Tuning a nanobody against Roseovarius mycothiol acetyltransferase

The target, mycothiol acetyltransferase from Roseovarius (possibly one domain of it): MKILIEPVNSDTLAFLDTALNQLSTGMGDTHRAGAATLQTALFGEYPVCHAMIARHADGATPLGAALFSPVFSTVRGCAGVYVSDLWVSPEMRGQALGKQLLAKVIKYAEDLWQAGYIRLAAYNDNAPALAFYEKLGFETVTGETGLALSGAPLRKLMGM

The starting nanobody (VHH): EVQLVESGGGLVQAGGSLRLSCAASGSISDDNIMGWYRQAPGKQRVVVASITDDGSTRYSNSVKGRFTISRDNAKNTVYLQMNSLKPEDTAVYYCWLLLDVNLDYWGQGTQVTVSS

The site takes in a target strand (Leu86 to Val88), the loop from there to the helix beginning at Leu97, and a second helix (Ala127 to Lys135) with the loop just before it. The binder's CDR3 lies against the strand and both helices, while CDR1 and CDR2 bring charged side chains to the target's Glu134 and Lys135.

Numbering is sequential along each chain and follows no antibody scheme. All structures and binding changes here are computed predictions, not measurements. Each trial makes a few swaps in the binder, working from the best design so far, called the parent.

1. D31N and R58E replace two salt-bridging residues: binder Asp31 pairs with target Lys135, and binder Arg58 with target Glu134. The modelled interaction gets much weaker, and no reliable pose emerges. Charge is the likely cause, since one swap removes an attraction and the other puts an acid opposite an acid.

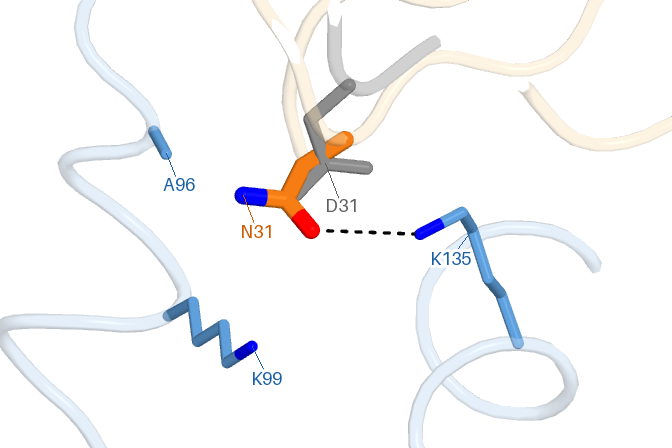
The D31N swap, with the old side chain gray, the new one orange, and target Ala96, Lys99 and Lys135 blue. Only one of the repeated predictions is pictured each time, with dashes for its possible hydrogen bonds; the text follows the consensus of the predictions, so the two can differ.

2. L99Y, D100N and Y105V all fall in CDR3. Leu99 and Tyr105 only graze target Arg93, whereas Asp100 rests on target Val88 and hydrogen-bonds to the backbone of target Leu97 and Gly98. The variant is expected to be a far weaker binder and cannot be placed with confidence. Aspartate suits the exposed NH groups at the start of a helix, so D100N is a reasonable suspect, though it is not isolated.

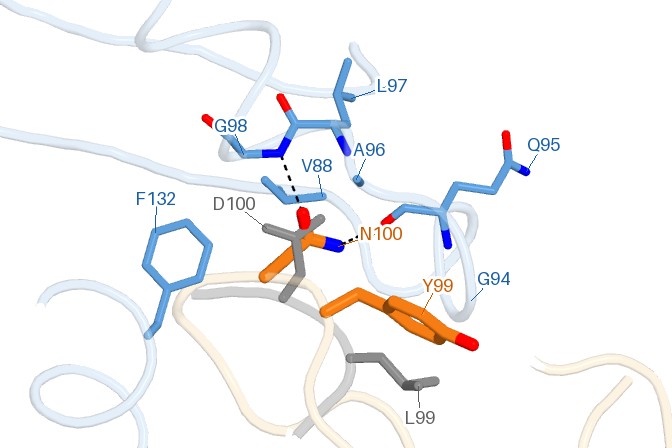
D100N and L99Y beside target Val88, Gly94, Leu97 and Gly98.

3. V101I and L103S alter two hydrophobic contacts. Val101 sits among target Leu86, Phe132 and Tyr133, and Leu103 covers target Val88, Ser89, Pro90 and Arg93. The modelled interaction becomes much weaker. Ile101 adds target Val88 and Ala129, but Ser103 keeps only Arg93, which binder Tyr105 now also meets, and binder Asn102 stops packing against Val88. Serine probably leaves too much surface uncovered, and isoleucine may crowd its pocket.

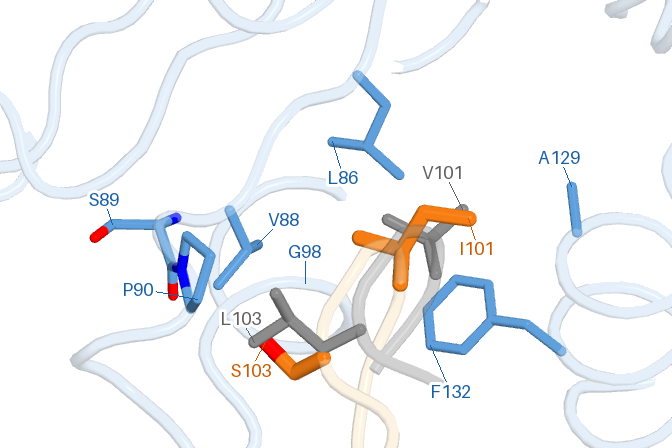
V101I and L103S with target Leu86, Val88, Pro90, Ala129 and Phe132.

4. S27E changes a CDR1 serine that brushes target Arg93, and V101F enlarges the valine facing target Leu86, Phe132 and Tyr133. A much weaker binder is expected, with no dependable pose. The phenyl ring may simply be too large for the space.

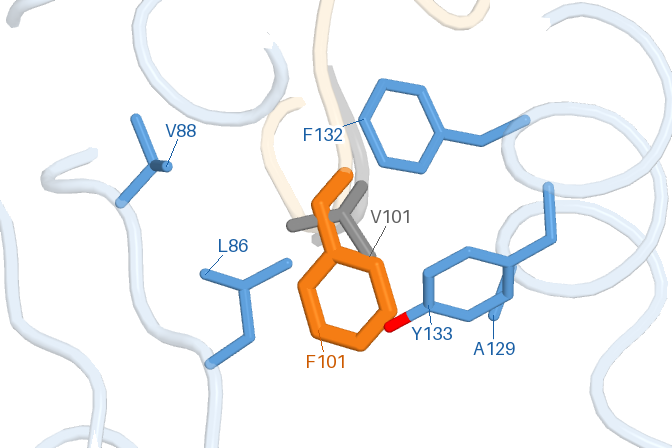
V101F amid target Leu86, Val88, Ala129, Phe132 and Tyr133.

5. S29V, D31S and D53M replace a serine lying on target Gly94 and both aspartates paired with target Lys135. Here the modelled interaction gets far weaker, and the binder's placement is uncertain. Leaving that lysine without either acidic partner is a plausible reason.

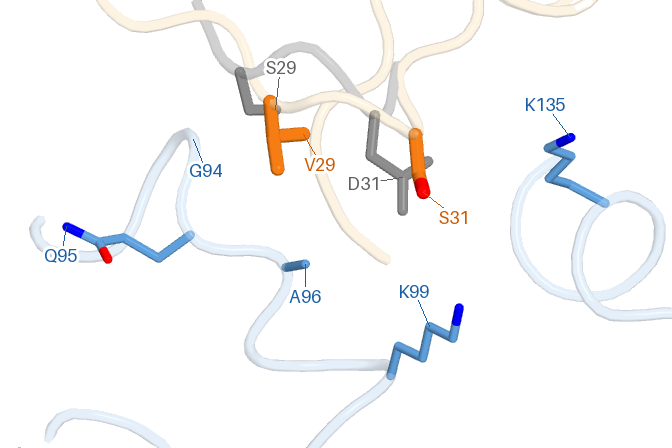
S29V and D31S near target Gly94, Lys99 and Lys135.

6. D31G and D53N change the same two partners of target Lys135, while L99I reshapes a leucine skimming target Arg93 and Gly94. This too is expected to be a much weaker binder, without a convincing pose. The loss of both negative charges, shared with trial 5, is the simplest explanation.

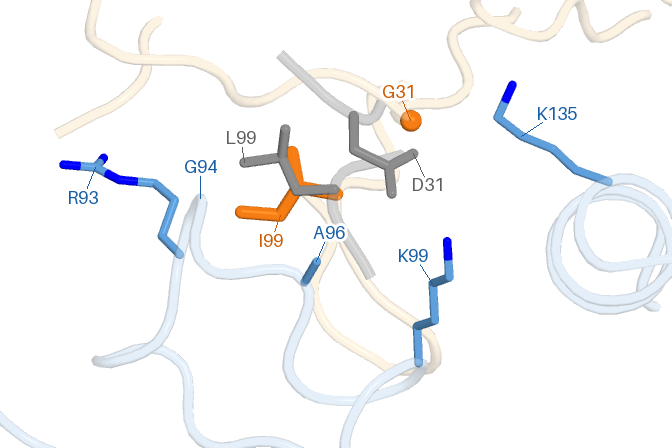
L99I and D31G with target Arg93, Gly94 and Lys135.

7. S27L, D100E and L103T affect a light contact with target Arg93, the hydrogen bonds to target Leu97 and Gly98, and the packing around target Pro90, respectively. The modelled interaction weakens sharply, leaving no trustworthy contacts to read. Glutamate keeps the charge but may overreach the backbone, and threonine may be too small and polar to stand in for leucine.

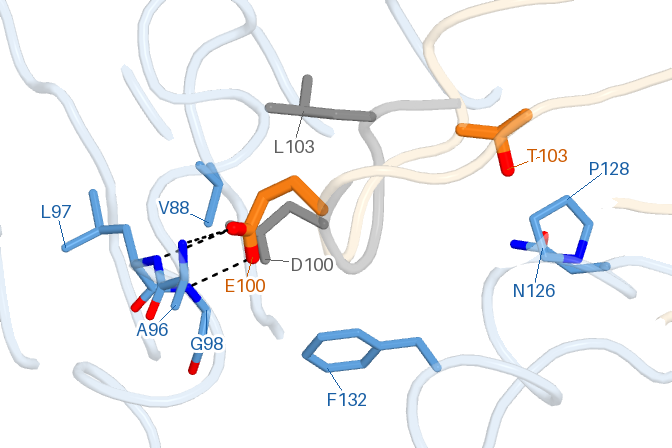
D100E and L103T with target Val88, Leu97, Gly98 and Pro128.

8. R58K, L103I and D104Y change the arginine paired with target Glu134, the leucine over target Val88 to Pro90, and an aspartate against target Pro128. The variant is expected to be a stronger binder and becomes the parent, with all three swaps. Lys58 hardly reaches Glu134, Ile103 holds target Val88, Pro90 and Arg93, and Tyr104 stays on Pro128. Binder Trp96 also picks up target Ala127. Aromatic rings pack well against proline, which may explain the gain, and the salt bridge from position 58 appears dispensable.

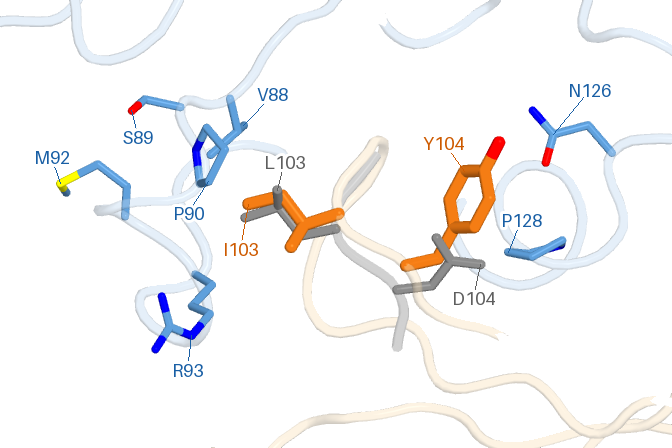
L103I and D104Y against target Val88, Pro90, Arg93 and Pro128.

9. N32D adds an acid where the binder just grazes target Lys135, and I103L reverts the isoleucine lying on target Val88, Pro90 and Arg93. The modelled interaction is essentially unchanged, so the parent stays. Asp32 remains peripheral, Leu103 regains target Ser89, and binder Glu1 loses a salt bridge to Arg93. Leucine and isoleucine look interchangeable here, suggesting that trial 8 owes more to its other swaps.

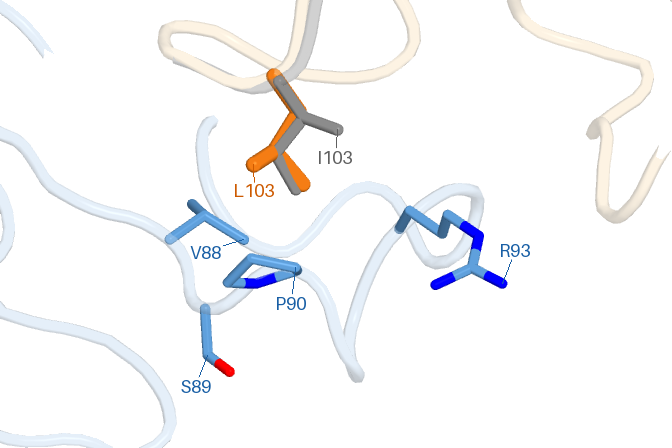
I103L beside target Val88, Ser89, Pro90 and Arg93.

10. L98I alters a leucine touching target Pro128 and Phe132, and V101Q replaces the valine among target Leu86, Phe132 and Tyr133. A weaker binder is expected. Both new side chains keep the same neighbors, so the contacts do not explain the drop. One possibility is the cost of fitting a longer, polar side chain into the valine's pocket.

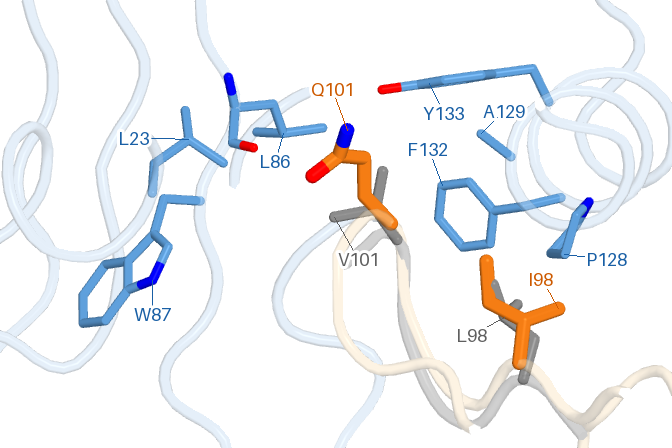
V101Q and L98I with target Leu86, Pro128, Phe132 and Tyr133.

11. D31P replaces a partner of target Lys135, and I103E puts an acid where isoleucine meets target Val88, Pro90 and Arg93. The modelled interaction gets much weaker, with no well-defined pose. Proline cannot make the salt bridge, and glutamate probably suits the nonpolar patch poorly despite the nearby arginine.

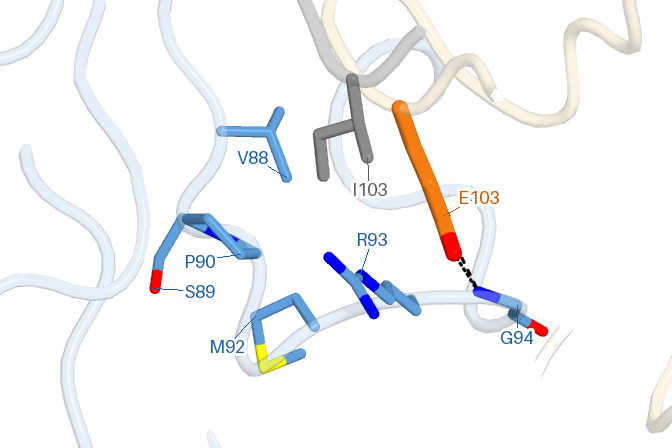
I103E with target Val88, Pro90, Met92 and Arg93.

12. D53N neutralizes the CDR2 partner of target Lys135, and L99V shortens a leucine that rests on target Arg93 in this parent. The result is expected to be a weaker binder. Val99 still reaches Arg93, but Asn53 makes only marginal contact with Lys135, so the missing salt bridge is the likelier cause.

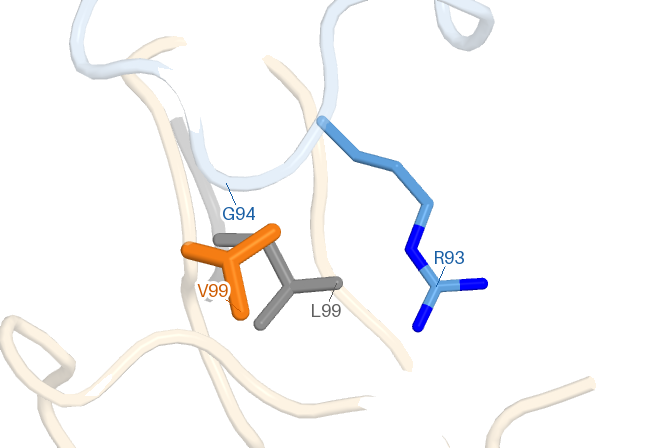
L99V next to target Arg93 and Gly94.

13. D53F and V101S replace that same partner of target Lys135 and the valine against target Leu86, Phe132 and Tyr133. The modelled interaction is far weaker, and the pose is unreliable. Presumably losing a charge pair, underfilling the hydrophobic pocket, or both are responsible.

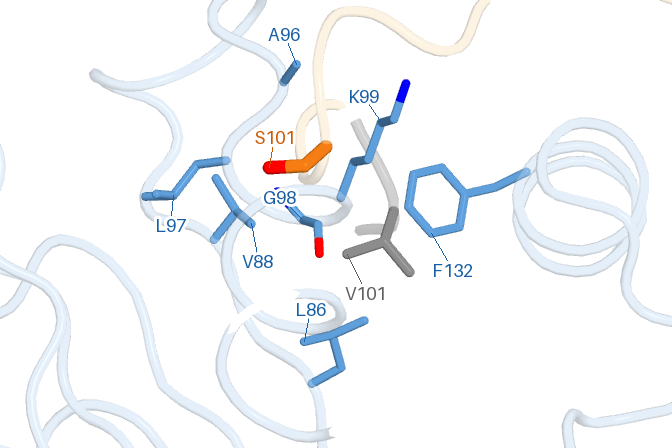
V101S laid onto the parent's pose, with target Leu86, Val88, Gly98 and Phe132.

14. S29P changes the serine on target Gly94, and L98N changes the leucine on target Pro128 and Phe132. The modelled interaction gets stronger, and both swaps pass into the new parent. Pro29 stays on Gly94, while Asn98 gives up Phe132 but hydrogen-bonds to the backbone of Pro128. Binder Tyr104 gains a hydrogen bond to target Asn126 and binder Trp106 settles against Pro128, although binder Glu1 loses its bridge to target Arg93. The new hydrogen bonds could account for the gain, as could a stiffer CDR1.

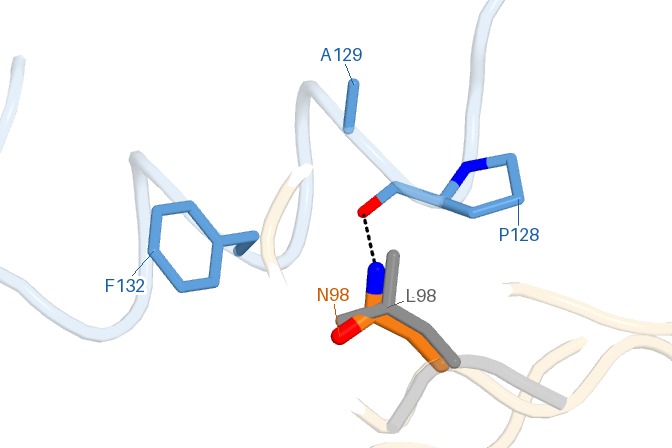
L98N beside target Pro128, Ala129 and Phe132.

15. D30S, N98V and Y104D replace an aspartate skimming target Gly94 and the residues hydrogen-bonded to target Pro128 and Asn126. This variant is expected to be a weaker binder. Ser30 has no steady contact, and Val98 and Asp104 both touch Pro128 without those hydrogen bonds. Their loss probably outweighs new contacts from binder Ser27 to target Arg93 and from binder Lys58 to target Glu134.

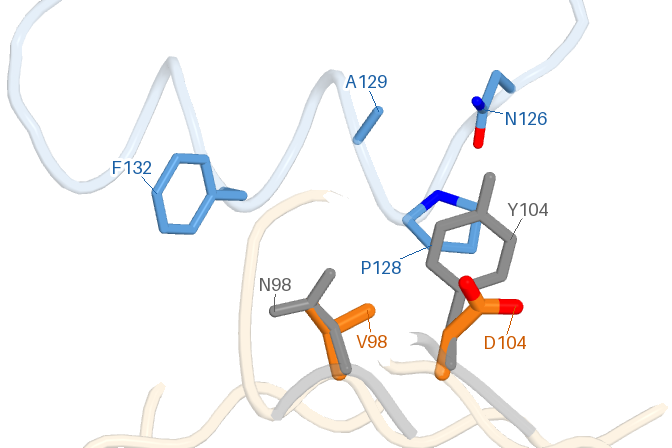
N98V and Y104D with target Asn126, Pro128, Ala129 and Phe132.

16. D30N, D100Q and V101I change the aspartate near target Gly94, the aspartate bonded to target Leu97 and Gly98, and the valine beside target Phe132. The modelled interaction gets much weaker. Asn30 makes no lasting contact. Gln100 shifts from target Val88 to Ala96 and keeps only the bond to Gly98, a residue Ile101 now touches too. Two larger side chains may be more than this close-fitting turn can hold.

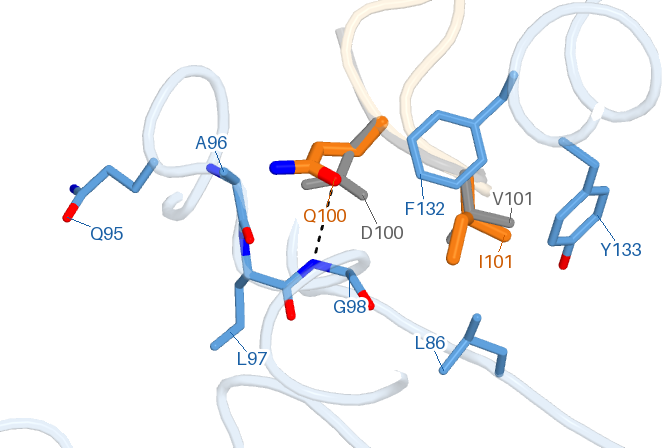
D100Q and V101I with target Leu86, Ala96, Leu97, Gly98 and Phe132.

17. L99I, N102M and I103L come together in CDR3. Leu99 and Ile103 both contact target Arg93, while Asn102 lies against target Trp87 and Val88 and hydrogen-bonds to the Val88 backbone. A far weaker binder is expected. Met102 leaves the strand for target Leu23 and Met27, Ile99 keeps Arg93, and Leu103 trades it for target Ser89. Binder Asn98 loses its hydrogen bond, and salt bridges gained by binder Glu1 and Lys58 do not compensate. Since I103L looks harmless in trial 9, N102M is the main suspect.

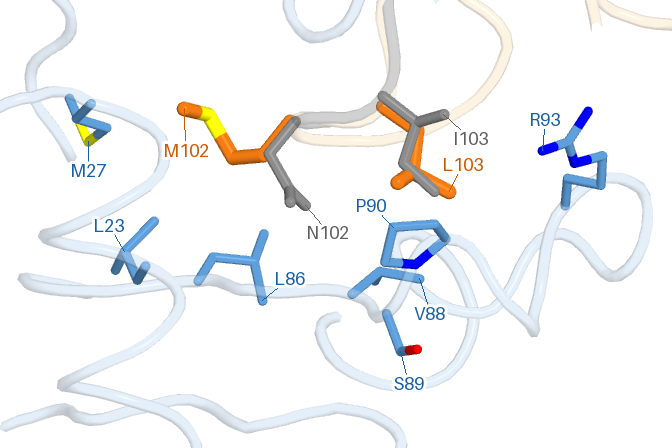
I103L and N102M with target Leu23, Met27, Val88 and Pro90.

18. L99V, V101F and Y104F alter the leucine on target Arg93, the valine beside target Phe132, and the tyrosine bonded to target Asn126. The modelled interaction becomes much weaker. Val99 scarcely reaches Arg93, Phe101 keeps the pocket contacts and adds target Ala129, and Phe104 retains only target Pro128. Binder Asn98 loses its hydrogen bond, though binder Ser27 and Lys58 gain polar contacts. Bulk at 101 may displace the loop, with the missing hydroxyl at 104 adding to the cost.

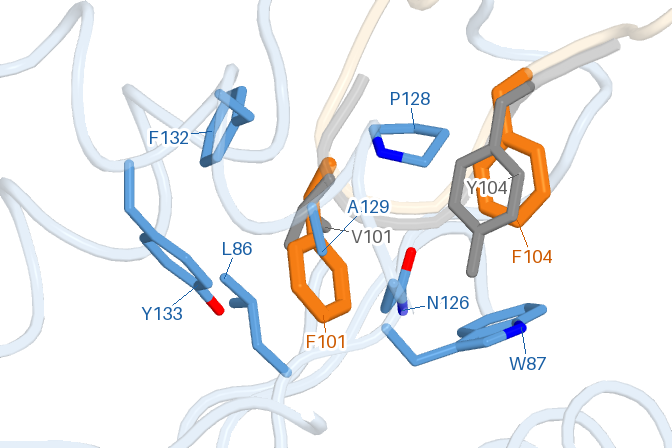
V101F and Y104F with target Leu86, Asn126, Pro128, Phe132 and Tyr133.

The best design overall comes from trial 14. It carries S29P, R58K, L98N, L103I and D104Y, has a confidently predicted interface, and is expected to be a much stronger binder than the starting nanobody.

Its sequence: EVQLVESGGGLVQAGGSLRLSCAASGSIPDDNIMGWYRQAPGKQRVVVASITDDGSTKYSNSVKGRFTISRDNAKNTVYLQMNSLKPEDTAVYYCWLNLDVNIYYWGQGTQVTVSS

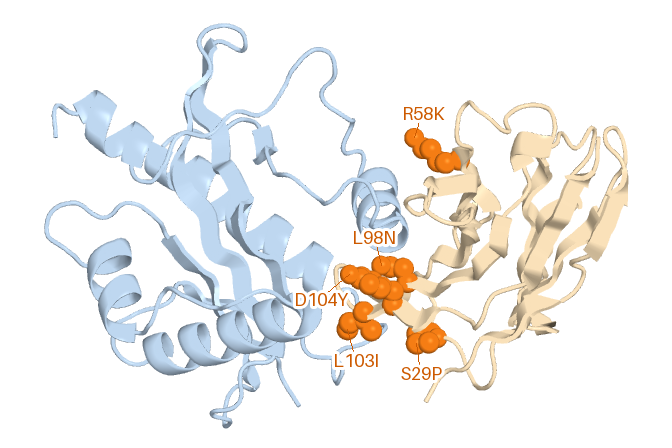
The whole final complex, with the target pale blue, the binder pale orange, and side chains that differ from the start as orange spheres.

The predictions favor a CDR3 that fits closely and hydrogen-bonds to the target's backbone. Its core is Asp100 at the helix start formed by target Leu97 and Gly98, a compact Val101 among target Leu86, Phe132 and Tyr133, Asn102 along the target strand, and isoleucine or leucine at 103 over target Val88 and Pro90. Around target Pro128 and Asn126, they favor binder Asn98 and Tyr104, which combine packing with hydrogen bonds. Target Lys135 is best served by keeping both binder Asp31 and Asp53, while proline is accommodated at binder position 29 and lysine at 58.

The predictions disfavor removing either of those acids, lengthening Asp100, replacing Asn102 with methionine, or putting a polar or acidic residue at 103. Every variant that replaces Val101, whether with something larger or something more polar, is also expected to bind more weakly. Because the swaps always come in groups, these preferences are inferences, firmest where several trials agree.